User: How can a helical minibinder grip a surface where acidic side chains surround only a few nonpolar ones? The target is N-(5'-phosphoribosyl)anthranilate isomerase.

Target sequence: MSLQKSFLDPATTSLKVCGVTTPADAHKLVELRVPALGINFWPNSKRYISPDLATPFLKELAGDIVRVGVFVNADPELPLRLLESGVIDIAQFHGDEEPDYTVPFRDAQLPFIKAVGVKSSDSLTHIADYGATAILLDAHAPGVYGGTGDAFDWNLAKKVIADYPQLPVLLAGGITTINAESAVHDVRPAALDVASGSESEPGVKDFDKVQALQSAILRAR

Starting binder: QRRFRRRAERARRRSRRYFELFRSGGHHSDEHREEFFRLLAEFYRAFRRLRRLLRRDGDGDGSEEQRRRDRRQMRQLLRQLRRALRLMRRLLRQ

Computed backbone of the complex, before any changes:
């Protein structure tokens, strides 16, 4: 089973550490056997790193970890190119992208995650229309992109998983070392996506927290 | 309206074929790769705008003047799709 298929296997829960900003942190995640990392390519993110700076170390990590590039309302040229050239393994669209935005990725058979905010049932009505490889359910309100550390209503996440049992679902928003075991046990997502819950400060990973998150996931199996 | 939809879908299938040919060709300079993906993005931006107009026209609530403006814009967008396809094909032949 490929790294990507294992990461998104709905029968298990994987850890994705998002908001990686340095090669040192990325290599440490590989050393700790974290299944996936995320790089934020949105210039307004506190965790932004440019494609030019990220590309050298992302290429070095090919085959060692799933490399997810995060975009917010980006022109499709950049994610198409980074996917095709093998700089990233999966694109994550975390903005207001409509289903028609994903057509070029579906046509090219390039994998992507669509992040959907879980403030109301309206945000959930178009989940199947994206044609996404996976869906990320994010507690953040419309207009607030990225993690603030707040948790959201896991009952909606459970409903999406029940309604779409073949669709991998990632759970994001407010995941911490304190609640990760409960999130896995109660929701059973394909992955937990953690940014601030794995950090000492924005963009700086705390590897004691990363290891605690991995232990929590193993305990909930 | 069916005519515009059919032409848009034919263009989409050709775009998919050109991307497949680009990948199977295996060797491209950095400049050719950047240009190809810029054209591919241009194609899908125009395709997305055309799809929005087709959905609005299907709702059937415009004046005759609005429908004339929409049809002019749809013809312009189809020309943009064809132009992007021609340029992508030219790059594939290099």
């Amino acid at each position: 089973m490929s790294l990507q298929k294992s990461f998104l296997d709905p029968a298990t829960t994987s850890l994705k550490v998002c908001g990686v900003t340095t090669p040192a942190d990325a290599h440490k995640l590989v050393e700790l056997r974290v299944p996936a990392l995320g790089i934020n390519f949105w210039p307004n993110s506190k965790r932004y790193i440019s494609p030019d700076l990220a590309t050298p170390f992302l290429k070095e990590l090919a085959g060692d970890i799933v490399r997810v590039g995060v975009f917010v309302n980006a022109d499709p040229e950049l994610p198409l190119r980074l996917l095709e050239s093998g700089v990233i393994d999966i694109a994550q669209f975390h903005g207001d992208e409509e289903p028609d935005y994903t057509v070029p990725f579906r046509d090219a058979q390039l994998p992507f995650i669509k992040a959907v905010g879980v403030k109301s049932s309206d945000s959930l009505t178009h989940i199947a229309d994206y044609g996404a490889t996976a869906i990320l359910l994010d507690a953040h309100a419309p207009g607030v992109y990225g993690g603030t550390g707040d948790a959201f209503d896991w009952n909606l996440a459970k409903k999406v998983i029940a309604d779409y049992p073949q669709l991998p679902v990632l759970l994001a928003g407010g995941i911490t070392t304190i609640n990760a075991e409960s999130a896995v046990h109660d929701v059973r997502p394909a992955a937990l996506d953690v940014a601030s819950g794995s950090e000492s400060e924005p963009g700086v990973k705390d590897f004691d927290k990363v290891q605690a998150l991995q232990s929590a996931i193993l305990r909930a199996r | 309206q069916r005519r515009f939809r059919r032409r848009a879908e034919r263009a989409r299938r050709r775009s998919r074929r050109y991307f497949e040919l680009f990948r199977s060709g295996g060797h491209h300079s950095d400049e050719h790769r950047e240009e190809f993906f810029r054209l591919l993005a241009e194609f899908y931006r125009a395709f997305r705008r055309l799809r929005r107009l087709l959905r609005r026209d299907g709702d059937g609530d415009g004046s005759e003047e609005q429908r004339r403006r929409d049809r002019r814009q749809m013809r312009q967008l189809l020309r943009q799709l064809r132009r992007a396809l021609r340029l992508m094909r030219r790059l594939l032949r290099q």

Expert: It has to balance pairing charges against covering nonpolar surface, since burying a charge costs it contact with water. The arginine-rich starting design lays its first two helices across target Leu80, Val103, Pro104 and Ala108, among acids including Glu84, Asp100 and Asp107. Every structure and binding outcome here is predicted, and none is measured.

User: Each variant is compared with the parent, the best design so far. What does Arg16→Ile do in the binder's first helix?

Expert: It is predicted to strengthen binding, and this variant becomes the parent. Arg16 forms a salt bridge with target Asp107, whereas isoleucine simply rests against that residue. Binder Arg12 also moves away from the like-charged target Arg106, while binder Arg48 loses contact with target Tyr101. The lost bridge may be expendable because Arg12 already pairs with Asp107.

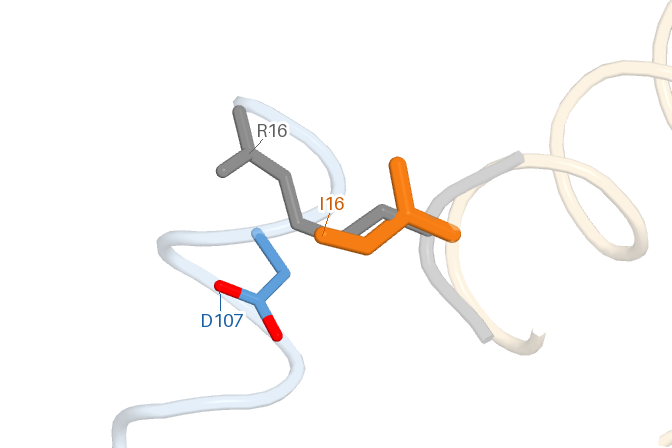
Arg16→Ile beside target Asp107, with the old side chain gray, the new one orange and target residues blue. Dashes in these pictures mark polar contacts in a single prediction; the discussion ignores those that don't recur across predictions.

User: What about Phe37→Glu in the second helix?

Expert: It ranks far lower. Phe37 lies against target Glu77, Leu80, Arg81 and Glu84, and with glutamate the binder has no reliably predicted placement. The mutation probably fails by trading a nonpolar surface for a negative charge between acids.

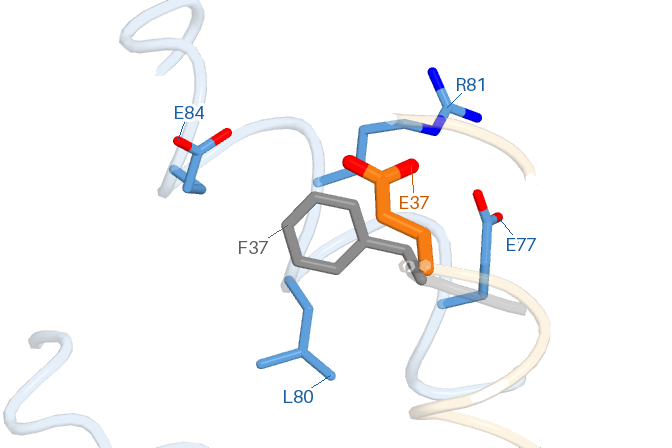
Phe37→Glu laid onto the parent's pose, near target Glu77, Leu80, Arg81 and Glu84.

User: And Phe19→Val in the first helix?

Expert: Predicted binding is improved, so Val19 joins Ile16 in the parent. The phenylalanine contacts target Glu84, Ala108 and Leu110, while valine only grazes Glu84 and Ala108. Binder Tyr44 gains contact with target Asp107, and binder Arg48 and Arg52 gain salt bridges to target Asp100, although binder Arg23 and Phe37 lose some packing. Less bulk may let the helices settle differently.

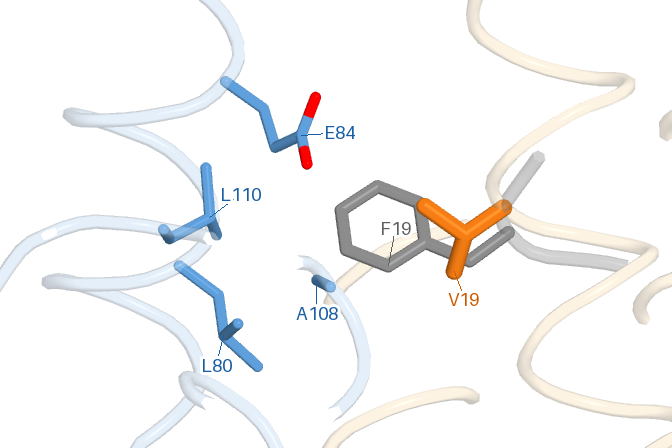
Phe19→Val with target Leu80, Glu84, Ala108 and Leu110.

User: How does Arg12→Lys fare, also in the first helix?

Expert: It is predicted to weaken binding greatly, and Arg12 stays. Both side chains touch target Asp107 and form a salt bridge with it. Elsewhere, binder Tyr44 loses its packing against Asp107, and binder Arg48 gains a bridge to target Glu98. Arginine's broad, flat tip may hold this region in a way lysine cannot, but the contacts hardly explain so large a drop.

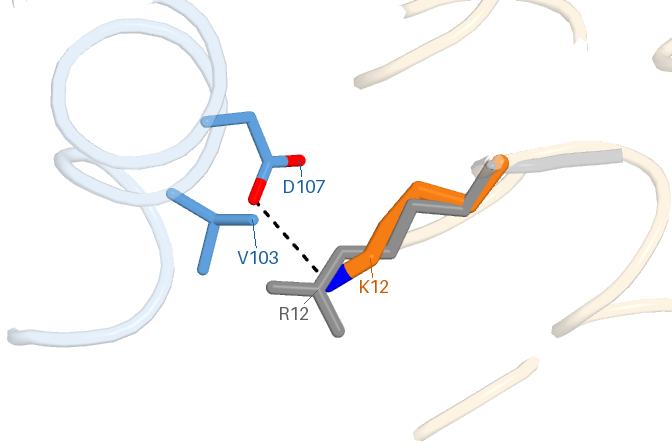
Arg12→Lys near target Val103 and Asp107.

User: What happens with Arg48→Ala in the second helix?

Expert: Predicted binding is essentially unchanged, and the parent is kept. Arg48 lies against target Asp100 and Tyr101 and pairs with the aspartate, which alanine only brushes. Binder Arg52 also loses its bridges to target Glu98 and Asp100. These charge pairs seem to add little, perhaps because water competes for them.

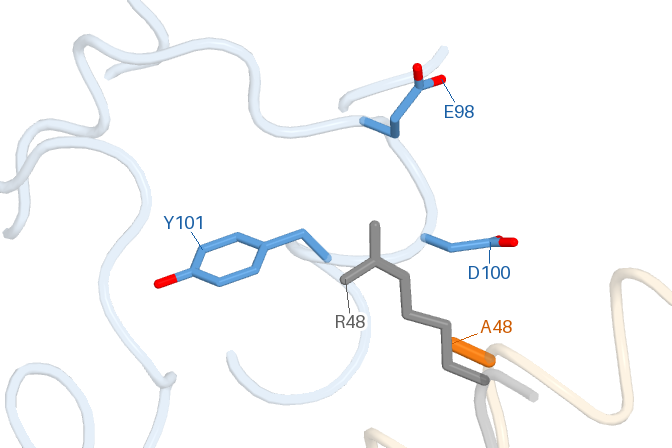
Arg48→Ala with target Glu98, Asp100 and Tyr101.

User: And Arg33→Phe, earlier in that helix?

Expert: It ranks about level with the parent and is not adopted. Arg33 touches target Arg81, while phenylalanine reaches Arg81, Glu84 and Ser85. However, binder Phe37 loses its own contact with Arg81, so the new ring may merely take over some of its neighbor's role.

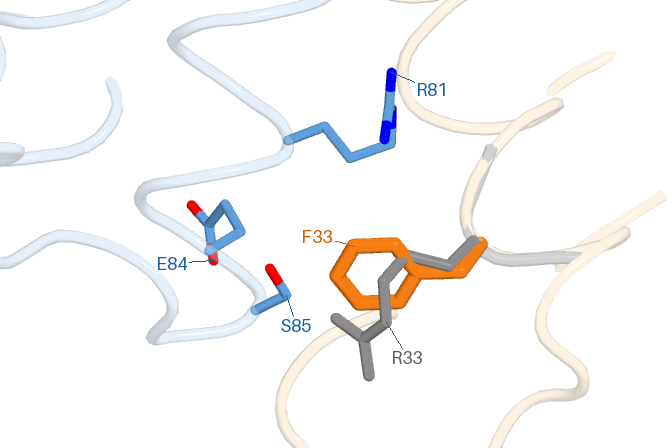
Arg33→Phe with target Arg81, Glu84 and Ser85.

User: What does Tyr44→Arg do, midway along the second helix?

Expert: It is predicted to diminish binding sharply, so Tyr44 remains. The tyrosine covers target Val103, Pro104 and Asp107 and hydrogen-bonds to Asp107. With arginine, the model finds no dependable arrangement of the complex. A ring with a polar tip apparently suits this mixed patch better than a flexible, charged chain.

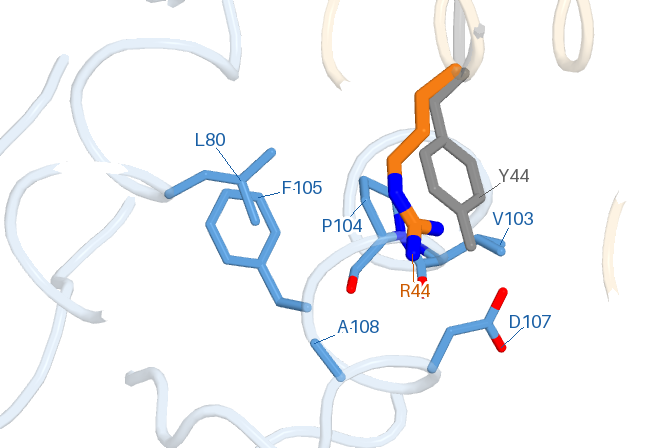
Tyr44→Arg laid onto the parent's pose, near target Val103, Pro104 and Asp107.

User: How about Arg48→Leu?

Expert: There is no appreciable change in predicted binding, and the parent stands. Leucine contacts target Asp100 and Val103, giving up arginine's salt bridge and its contact with target Tyr101. Binder Arg51 picks up a bridge to Asp100 as binder Arg52 loses its bridges to Glu98 and Asp100. Together with the alanine result, this suggests that position 48 needs neither charge nor bulk.

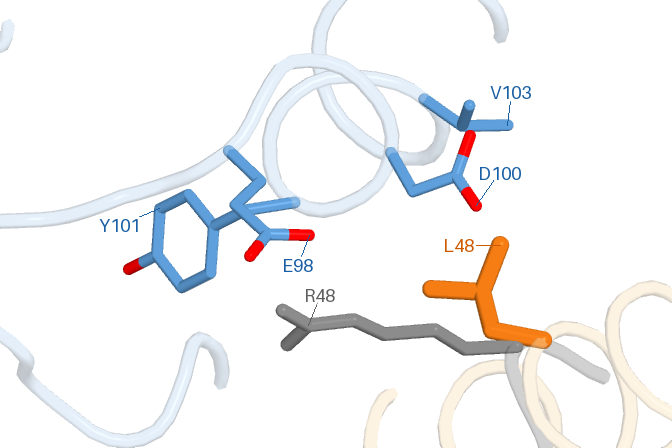
Arg48→Leu with target Glu98, Asp100, Tyr101 and Val103.

User: What follows from Ala41→Arg in the second helix?

Expert: The variant is predicted to bind far more weakly and is dropped. Ala41 sits against target Pro76 and Glu77, and with arginine the binder's position becomes uncertain. Despite the nearby acids, there is probably too little room for a long side chain.

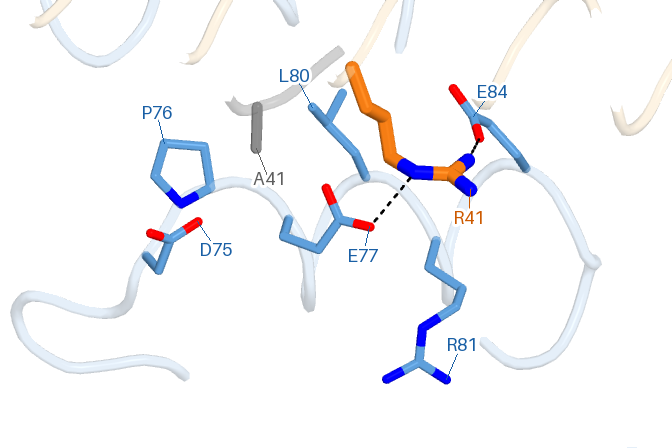
Ala41→Arg near target Asp75, Pro76 and Glu77.

User: And Phe37→Ile?

Expert: This mutation is predicted to boost binding, and the parent now carries Ile16, Val19 and Ile37. In the preceding parent, Phe37 touches target Arg81 and Glu84; isoleucine keeps both and also reaches Leu80. Binder Arg38 and Arg45 gain contact with target Glu77 and Asp75, respectively, though binder Ala41 leaves target Pro76 and binder Arg12 again nears target Arg106. Given the glutamate result, this spot seems to favor nonpolar character, with a branched chain fitting better than a ring.

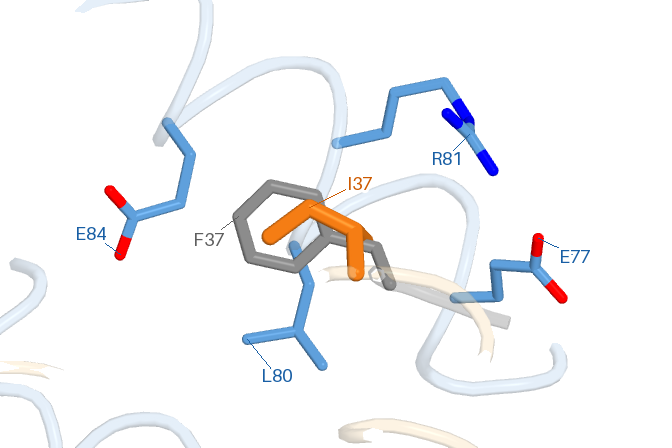
Phe37→Ile with target Glu77, Leu80, Arg81 and Glu84.

User: What does Arg33→Phe do in this parent?

Expert: Here predicted binding is greatly reduced, and Arg33 is retained. The arginine now has no persistent contact with the target, yet replacing it leaves no trustworthy binding geometry. The contacts do not explain this. The same mutation is neutral alongside Phe37, so its effect appears to depend on the neighboring residue.

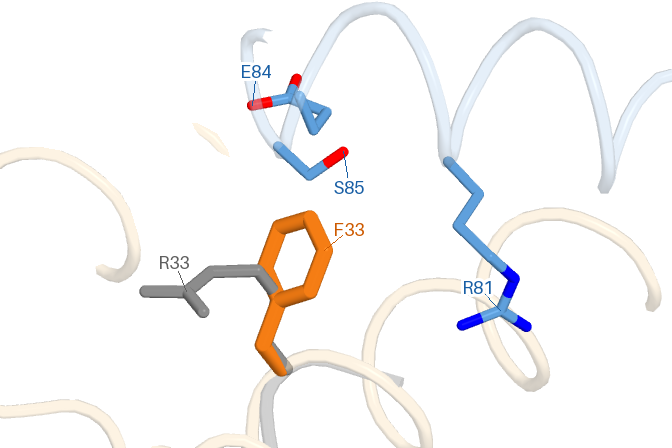
Arg33→Phe laid onto the parent's pose, near target Arg81, Glu84 and Ser85.

User: How does Glu34→Val compare, next door?

Expert: It ranks lower, so Glu34 stays. Either residue only skims target Arg81, leaving no clear contact change to blame. Valine's poorer helix propensity, or the loss of a weak attraction to that arginine, could contribute.

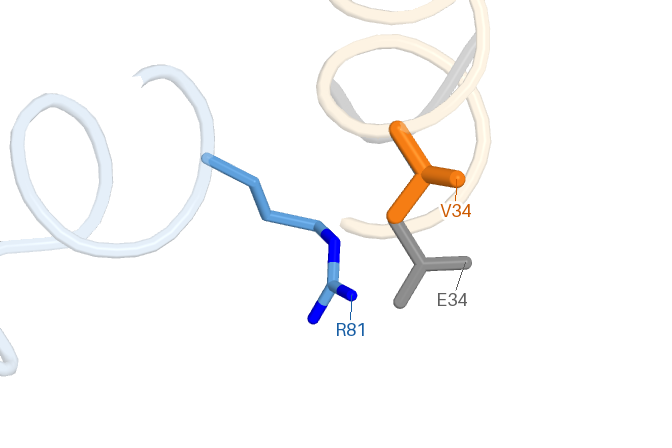
Glu34→Val beside target Arg81.

User: And Arg51→Ala, farther along the second helix?

Expert: Predicted binding holds about steady, and the parent is unchanged. Arg51 makes only glancing contact with target Asp100, and alanine has no lasting contact at all. This fits the tolerance seen at nearby binder position 48.

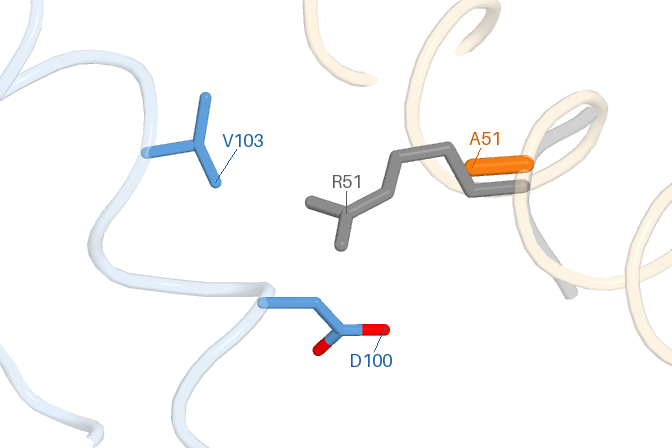
Arg51→Ala near target Asp100 and Val103.

User: What about Arg23→His in the first helix?

Expert: It is predicted to weaken binding severely and is set aside. Arg23 forms a salt bridge with target Glu84 and a hydrogen bond to the backbone of target Ala108. With histidine, no convincing docked arrangement emerges. Being shorter and mostly uncharged, it probably cannot link those partners.

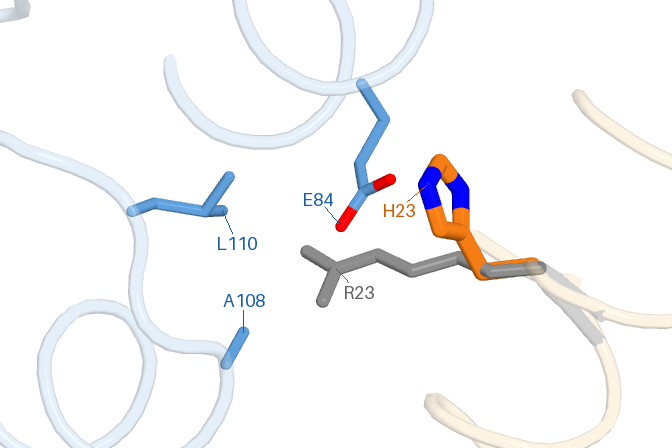
Arg23→His laid onto the parent's pose, near target Glu84, Ala108 and Leu110.

User: What does Arg72→Ala do in the third helix?

Expert: The variant ranks about the same and is not carried forward. Neither side chain has a sustained contact with the target, so this particular charge seems to matter little for recognition.

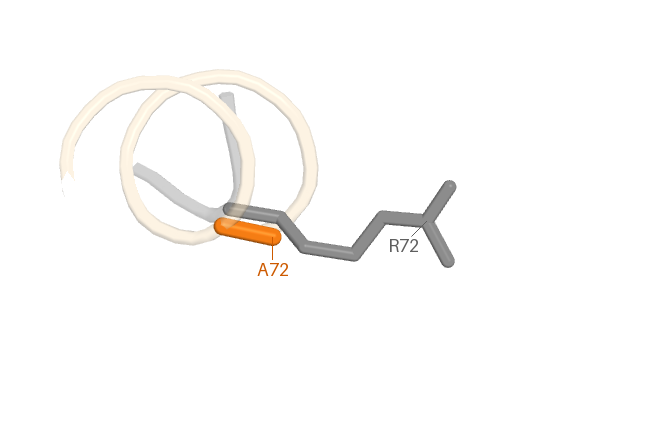
Arg72→Ala, with no target residue close enough to be drawn.

User: And Arg23→Trp?

Expert: Predicted binding is much reduced, so the parent keeps Arg23. Tryptophan leans against target Glu84 but makes neither the salt bridge nor the hydrogen bond to the Ala108 backbone. Binder Arg12 moves away from target Arg106, evidently without compensating. Like histidine, tryptophan suggests that a ring cannot replace arginine's reach, charge and hydrogen bonding here.

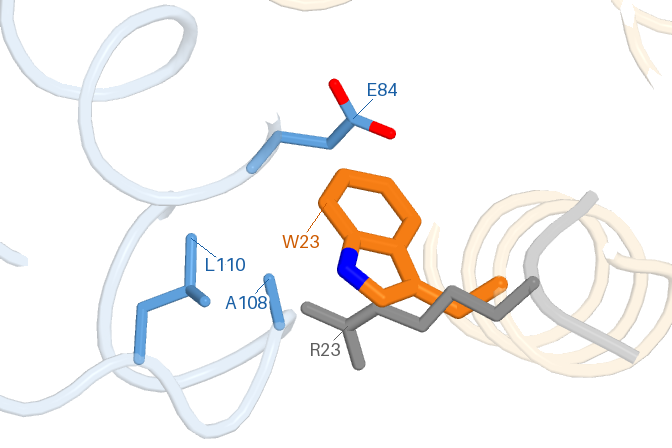
Arg23→Trp with target Glu84, Ala108 and Leu110.

User: How does Ile16→Tyr fare?

Expert: It is predicted to bind much more weakly, and Ile16 stays. Isoleucine rests on target Asp107, whereas the tyrosine variant docks differently, with its ring against target Pro23, Ala24 and His27. The original site may accommodate isoleucine or flexible arginine more readily than a broad, rigid ring.

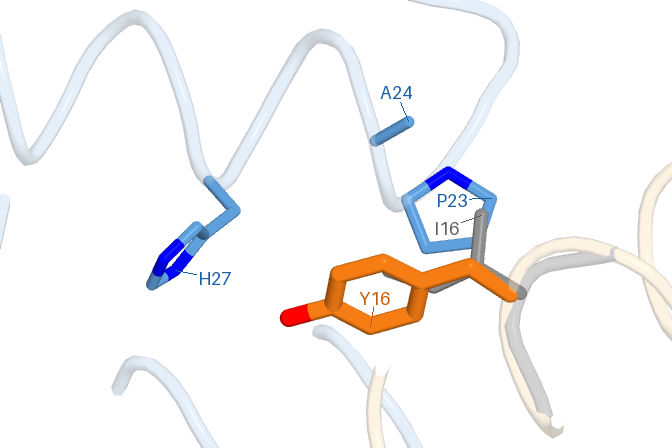
Ile16→Tyr with the parent binder laid onto the new pose, near target Pro23, Ala24 and His27.

User: Which design comes out best overall?

Expert: The one combining Arg16→Ile, Phe19→Val and Phe37→Ile. It ranks far higher than the starting design, and its interface is predicted with confidence.

Final binder: QRRFRRRAERARRRSIRYVELFRSGGHHSDEHREEFIRLLAEFYRAFRRLRRLLRRDGDGDGSEEQRRRDRRQMRQLLRQLRRALRLMRRLLRQ

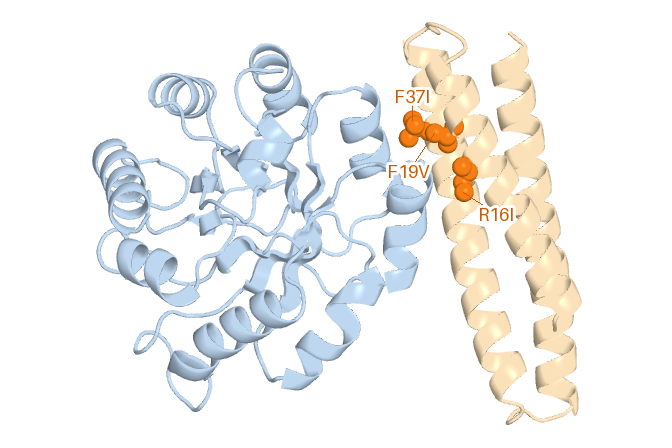
The final complex, with the target pale blue, the binder pale orange and the side chains that differ from the start as orange spheres.

User: So what does this target want from a binder?

Expert: The predictions favor compact nonpolar side chains among a few precisely placed polar ones. In the binder's first helix, they favor Arg12 paired with target Asp107, isoleucine at 16 against the same acid, a small residue such as valine at 19, and Arg23 linking target Glu84 to the Ala108 backbone.

In the second helix, they favor isoleucine at 37 against target Leu80, Arg81 and Glu84, little bulk at 41 beside target Glu77, and Tyr44 covering target Val103 and Pro104 while hydrogen-bonding to Asp107. Binder Leu40 also contacts Leu80, though no variant tests it. Binder positions 48 and 51, near target Asp100, appear tolerant.

The changes to avoid, by these predictions, are lysine at binder position 12, tyrosine at 16, histidine or tryptophan at 23, valine at 34, glutamate at 37, arginine at 41 or 44, and phenylalanine at 33 alongside Ile37. Acidic as this surface is, positive charge appears to help only where its shape and reach fit.